# Shaping a nanobody against a fungal thioesterase domain

Target, a thioesterase domain-containing protein from sordariomyceta: MYQHLNNSIYNFLYDSVVNTYLIEHCSLSPAGSEQHGVVVHSHSDYFASISFPAVAELALRVNKLGKSSVTYEIALFEKGVDQVRAVAEFVHVFVERSTGRPTASGMTDEMRRGLEQIQVVKARENKL

Starting nanobody: DVQLVESGGGLVQPGGSLRLSCAASGRSISDLVMGWFRQAPGKEREFVVAINIFGSTYDAVSLEGRFTISRDNAKNTVYLQINSLRPEDTAVYYCASMTVTLRSSSGYATLDIYWGQGTLVTVSS

Predicted structure:
């Protein structure tokens, strides 16, 4: 069920962990990479609010990895609290910077290898 | 290792505008996710607006687009433009830099926020 996010701070947090992973494990260059991700779908489920300046913890994984697309799942926690605060699903499509269209050859090998490190079990992926 | 100093707060009338500044030192803001938060008396600190390293901005929907973040990398300074000020905008405004640290290759990360000292904005007629 699709739910609209109540506060863009959550989108900001999800964006931040995804981009950090892409930079550190997928060789994304913020200024120089020819491919970048565009969000084409998102939703988030809330279970409890988080307040600042609390320390946030995030767990990122990949649920599905296509030729030019990736589906992320992000769980948000407040440090010291076991209950998950929110869970989000985001879909990126990787596009060329110059055209805005998905690349004909799909994501780079470096991108794919980095994302595969946090991908869920393949059998589950195949049922989708 | 980043220090943030806000300025530009003060007393303003409802309907007015104000520009806050956040001077950063120790690190270049071009490499940082930057944002503004505020804390009204008796309330929890709340998110106002942020800008990521790609230049994309995120703002609180409840603030109706009245708050705009921008940055000047040459001056290592981030700005908050506040328009159509209302009495409920009275708060201490905090500049923040945010760092996500991956703690393992399994996708676990922590978010650390480095805060400035804050600058008070008072809106009253």
């Amino acid at each position: 069920m699709y739910q609209h996010l109540n506060n863009s701070i959550y989108n900001f947090l999800y964006d931040s962990v995804v981009n950090t992973y892409l930079i550190e494990h997928c060789s994304l260059s913020p200024a120089g990479s020819e491919q970048h991700g565009v969000v084409v779908h998102s939703h988030s489920d809330y279970f409890a609010s988080i307040s600042f300046p609390a320390v946030a913890e995030l767990a990122l994984r990949v649920n599905k990895l296509g030729k030019s697309s990736v589906t992320y799942e992000i769980a948000l926690f407040e440090k010291g609290v076991d209950q998950v605060r929110a869970v989000a699903e985001f879909v990126h499509v990787f596009v060329e910077r110059s055209t805005g269209r998905p690349t004909a050859s799909g994501m780079t090998d470096e991108m794919r290898r980095g994302l595969e490190q946090i991908q869920v079990v393949k059998a589950r992926e195949n049922k989708l | 290792d980043v220090q943030l100093v806000e300025s530009g707060g003060g007393l303003v009338q409802p309907g007015g505008s104000l520009r806050l500044s956040c001077a950063a030192s120790g690190r270049s803001i071009s490499d940082l996710v930057m944002g503004w938060f505020r804390q009204a008396p008796g309330k929890e600190r709340e998110f106002v607006v942020a800008i990521n390293i790609f230049g994309s901005t995120y703002d609180a929907v409840s603030l109706e687009g009245r708050f705009t973040i921008s940055r000047d990398n040459a001056k290592n300074t981030v700005y908050l433009q506040i328009n159509s000020l209302r009495p409920e905008d009275t708060a201490v405004y905090y500049c923040a830099s945010m760092t996500v640290t991956l703690r393992s290759s399994s996708g676990y990360a922590t978010l650390d926020i480095y805060w400035g000292q804050g600058t008070l904005v008072t809106v009253s007629s």

The binder's CDR2 loop meets target helix residues F12, D15 and N19 and a loop carrying L28 and P30. Its CDR3 lies across the helix and pairs backbones with the target strand from A56 to L60, while its framework covers target S8, I9 and F52.

All structures and binding effects here are computed, not measured, and may be mistaken. Numbering is sequential along each chain, not an antibody scheme. Every change is in the binder, and each candidate is compared with the current lead, initially the starting nanobody.

## 1. Positions 52, 54 and 108

What happens with N to T at position 52, F to L at 54 and Y to R at 108?

The combination is predicted to weaken binding. Hydrogen bonds from binder 52 to target D15 and from 108 to target E57 disappear, although L54 still reaches the target loop. No single change can be blamed.

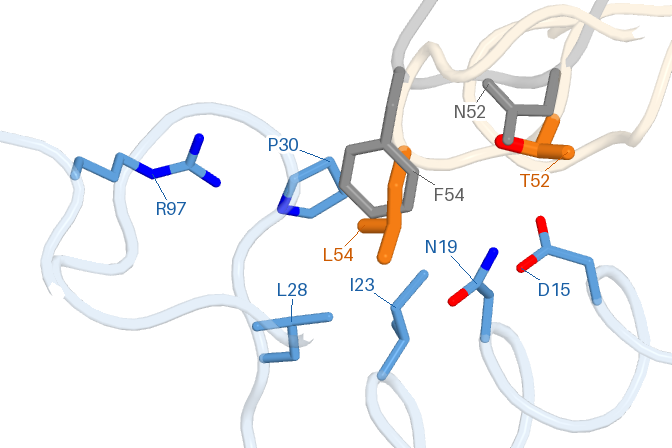
Binder L54 and T52 near target D15, N19 and P30, with old side chains gray, new ones orange and target residues blue. Dashes in these pictures mark polar contacts in a single prediction; the text goes by what most predictions agree on, which may be fewer bonds.

## 2. Position 52

Does N to D at position 52 matter?

Predicted binding stays about the same, and the lead stands. Aspartate cannot donate asparagine's hydrogen bond to target D15 and makes no lasting contact, suggesting that this bond contributes little.

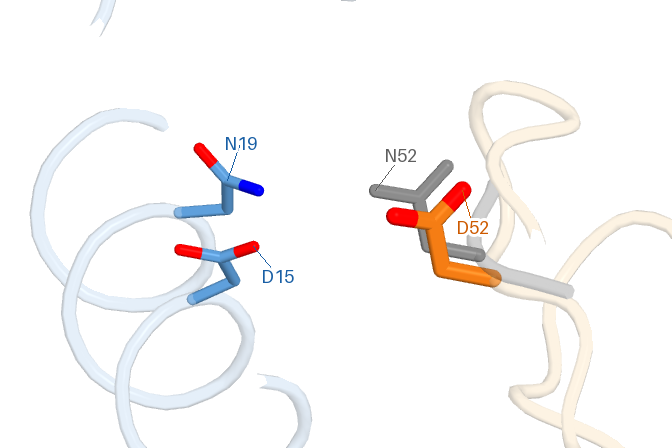
N to D at 52, beside target D15 and N19.

## 3. Positions 54, 59 and 102

What about F to S at position 54, D to E at 59 and L to G at 102?

These are predicted to impair binding severely. No reliable bound arrangement emerges. In the lead, F54 rests against target N19, L28 and P30, and L102 against target T20, Y21 and E24, so removing both bulky side chains plausibly costs too much packing.

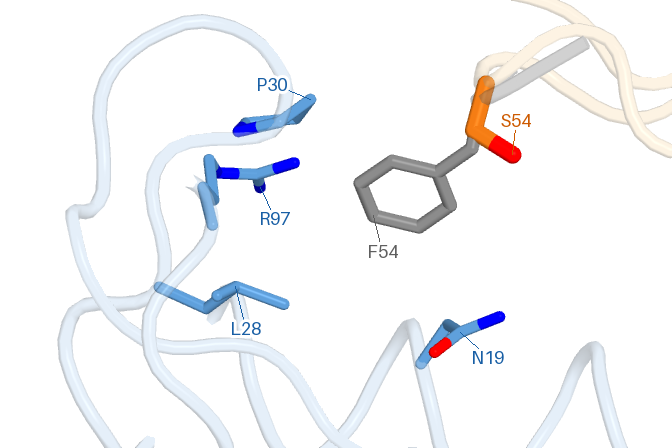
F to S at 54, overlaid on the lead's pose, near target N19, L28 and P30.

## 4. Position 59

What does D to E at position 59 do alone?

It leaves predicted binding essentially unchanged and is not kept. The hydrogen bond to target S8 involves backbone and survives the longer side chain. This points to the other changes in candidate 3.

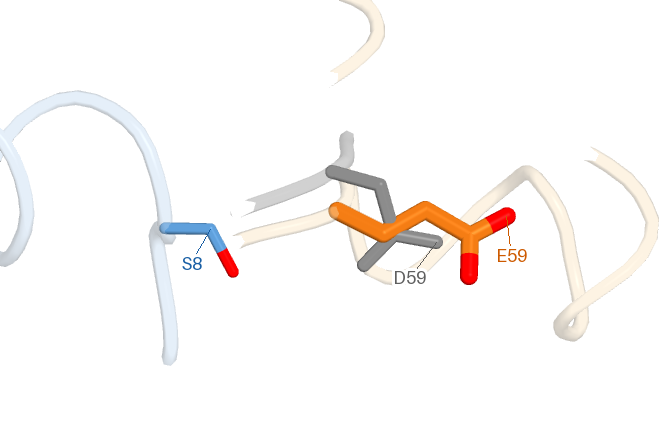
D to E at 59, beside target S8.

## 5. Positions 52, 102 and 109

How do N to H at position 52, L to W at 102 and A to L at 109 fare?

Binding is predicted to weaken sharply. The complex cannot be modelled with confidence. All three side chains grow, so crowding is possible, perhaps where binder A109 pairs with target L58.

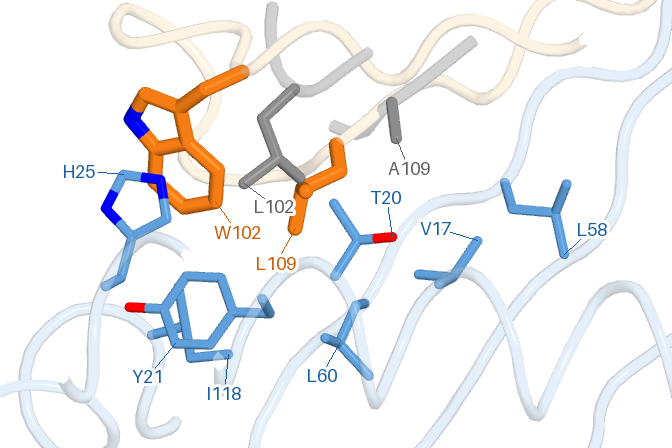
Binder W102 and L109 near target V17, T20, Y21 and L58.

## 6. Positions 100, 108 and 113

What follows from V to I at position 100, Y to R at 108 and I to T at 113?

The set is predicted to improve binding and becomes the current lead. Binder I100 brings more hydrocarbon to the same target residues, S16, V17 and T20, and R108 replaces a hydrogen bond to target E57 with a salt bridge. T113 only grazes target F52, which binder M98 now contacts. The credit cannot be divided.

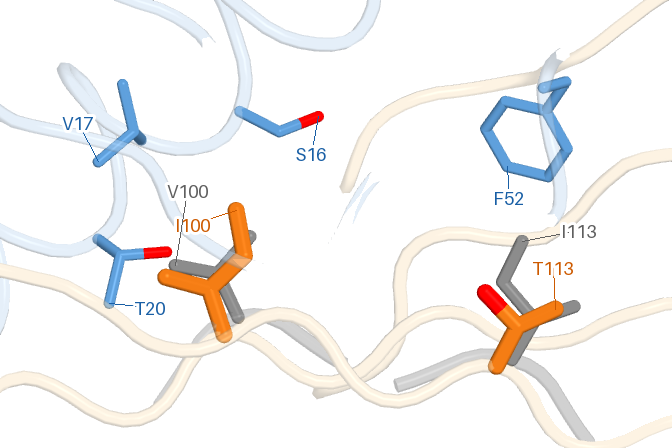
Binder I100 and T113 with target S16, V17, T20 and F52.

## 7. Positions 58, 59 and 102

What comes of Y to E at position 58, D to I at 59 and L to N at 102?

Together they are predicted to impair binding greatly. Binder 58 loses its hydrogen bond to target D15 and puts a like charge nearby. I59 loses the bond to target S8, and polar N102 gives up leucine's packing on the helix.

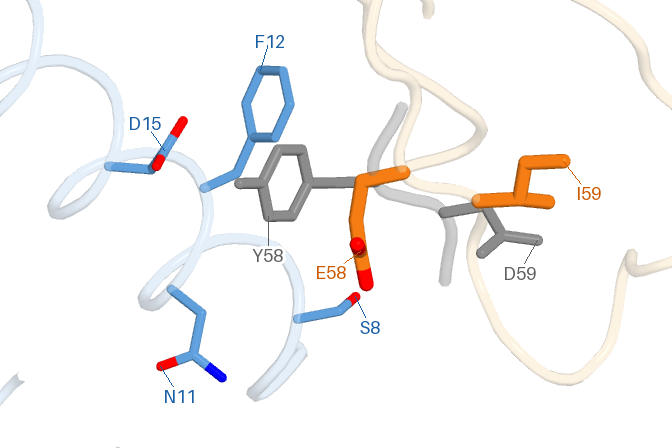
Binder E58 and I59 near target S8, N11, F12 and D15.

## 8. Position 33

What does V to P at position 33, in CDR1, do?

Proline is predicted to strengthen binding, giving a new lead. It keeps valine's contact with target F12 and adds S16, while binder M98 reaches target L13. Its compact ring may fit the helix more closely or steady the binder's loop.

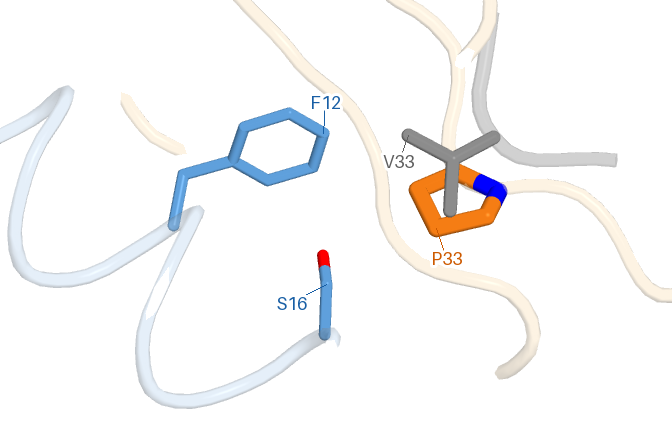
V to P at 33, beside target F12 and S16.

## 9. Positions 33, 98 and 112

How do P to N at position 33, M to I at 98 and D to F at 112 compare?

They are predicted to weaken binding. Binder N33 loses target S16, and the shorter, branched I98 keeps target F12 but loses L13 and F52. New contact between binder F112 and target V55 apparently does not compensate.

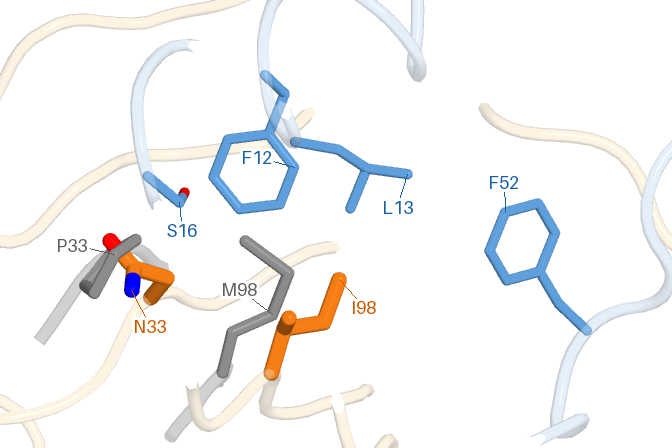
Binder I98 and N33 with target F12, L13, S16 and F52.

## 10. Position 54

What does F to S at position 54 do alone?

This change is predicted to impair binding. Serine merely brushes target D15, abandoning N19, L28 and P30. The aromatic ring seems to supply useful packing there.

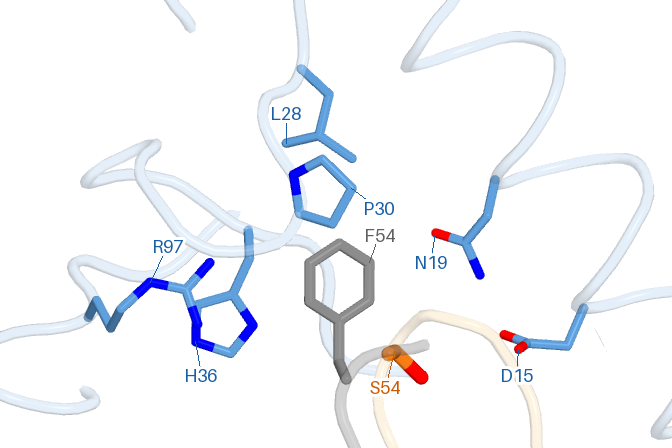
F to S at 54, near target D15, N19, L28 and P30.

## 11. Position 33

What about P to T at position 33?

Threonine is predicted to weaken binding. Like valine and asparagine, it touches target F12 without S16, which supports the idea that proline's shape suits this spot.

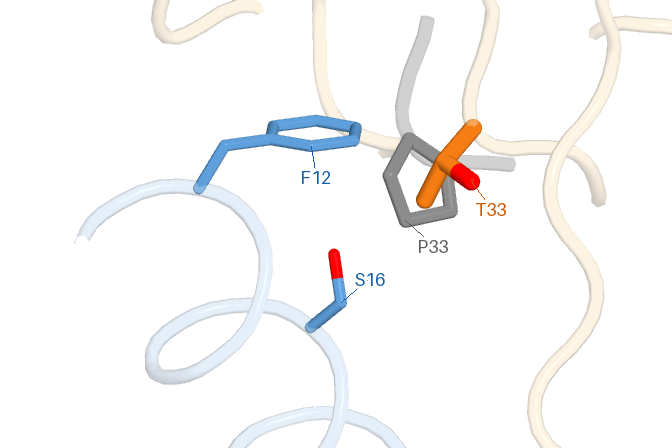
P to T at 33, beside target F12 and S16.

## 12. Position 58

How does Y to L at position 58 fare?

The swap is predicted to impair binding. Leucine still lies against target N11 and F12 but loses both packing and hydrogen bonding with D15. Tyrosine's reach and hydroxyl probably matter.

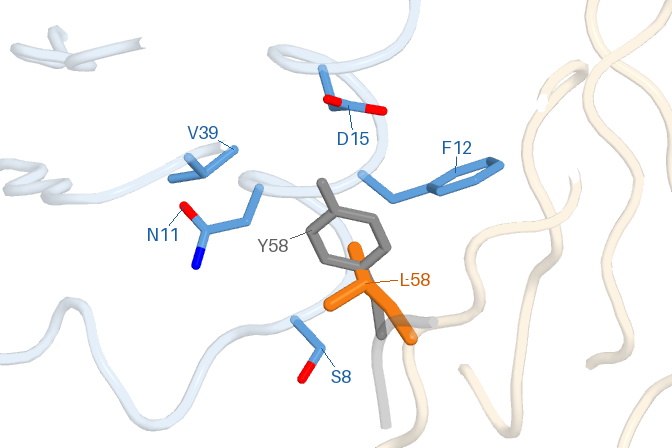
Y to L at 58, near target N11, F12 and D15.

## 13. Positions 50, 51 and 54

What happens with A to M at position 50, I to F at 51 and F to D at 54?

Predicted binding barely moves, so the lead stays. Binder M50 keeps contact with target F12, while F51 and D54 make no consistent contact. New packing, including binder R45 on target F52, might offset the lost ring at 54, but the contacts do not settle this.

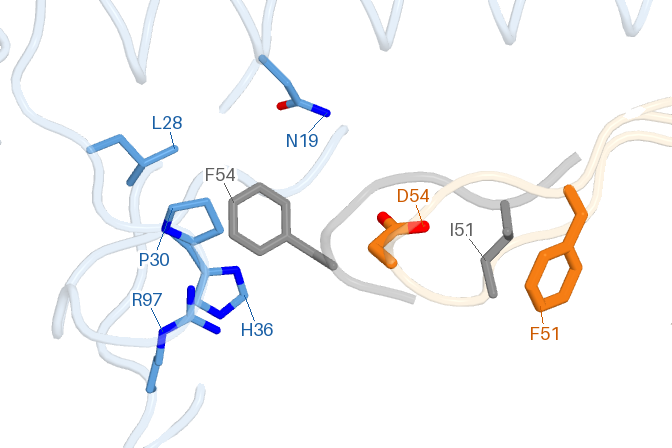
Binder D54 and F51, with target N19, L28 and P30.

## 14. Positions 53, 104 and 105

What about I to V at position 53 and S to G at both 104 and 105?

Little difference in binding is predicted, and none is kept. Binder V53 still meets target P30, and G104 gains a backbone hydrogen bond to target H25. Both serines were only lightly engaged, which may make them dispensable.

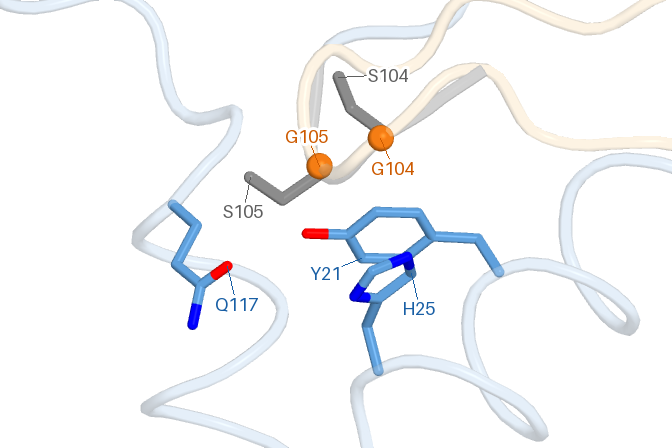
Binder G104 and G105 near target Y21, H25 and Q117.

## 15. Positions 106, 108 and 112

What follows from S to G at position 106, R to E at 108 and D to E at 112?

This candidate is predicted to improve binding and takes the lead. Binder E112 reaches target V55, which aspartate did not, and G106 now skims target Y21 and H25. R108 had already lost its salt bridge, and E108 gives up its remaining packing on target A59. These modest shifts do not clearly explain the gain.

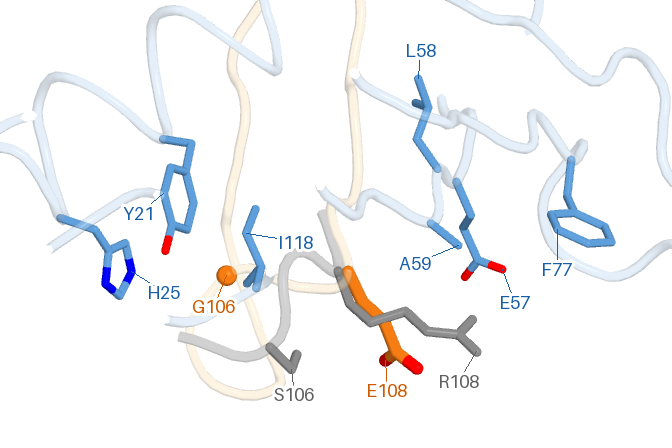
Binder E108 and G106 near target Y21, H25, E57 and A59.

## 16. Position 54

What does F to L at position 54 do alone?

Leucine is predicted to weaken binding. It keeps target N19 and P30 but loses L28, H36 and R97, which phenylalanine reaches in the current lead. The smaller side chain appears to underfill this patch.

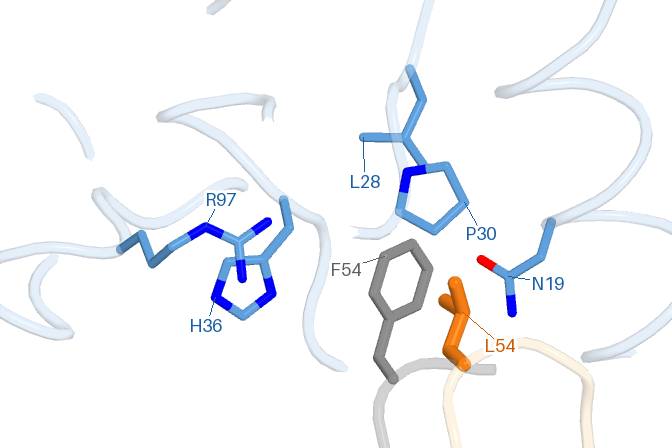
F to L at 54, near target N19, L28, P30, H36 and R97.

## What this target wants

The best design is candidate 15: DVQLVESGGGLVQPGGSLRLSCAASGRSISDLPMGWFRQAPGKEREFVVAINIFGSTYDAVSLEGRFTISRDNAKNTVYLQINSLRPEDTAVYYCASMTITLRSSGGEATLETYWGQGTLVTVSS

It carries P33, I100, G106, E108, E112 and T113, and is predicted to strengthen binding greatly over the start, with a confidently modelled interface.

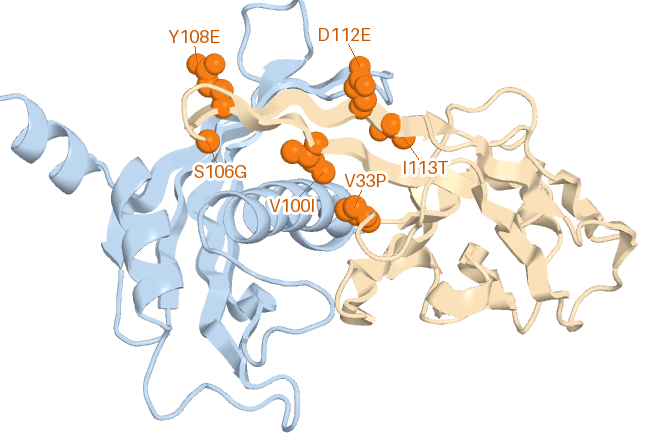
The final complex, with the target pale blue, the binder pale orange and changed side chains as orange spheres.

The predictions favor close packing along the target helix. Around target F12, that means proline at binder 33, a long nonpolar methionine at 98 and tyrosine at 58, which also hydrogen-bonds to target D15. Binder 54 is best served by an aromatic ring against target L28 and P30. Aliphatic I100 and L102 cover the helix farther along, though neither is tested alone.

Binder G107, A109 and L111 pair with the target strand through their backbones, an arrangement present in every lead. Positive charge at 108 appears unnecessary.

The predictions argue against threonine at 33, leucine at 58, and serine or leucine at 54, although aspartate at 54 is tolerated alongside other changes. Replacing L102 also looks risky: every candidate that does so, always with other changes, is predicted to impair binding severely.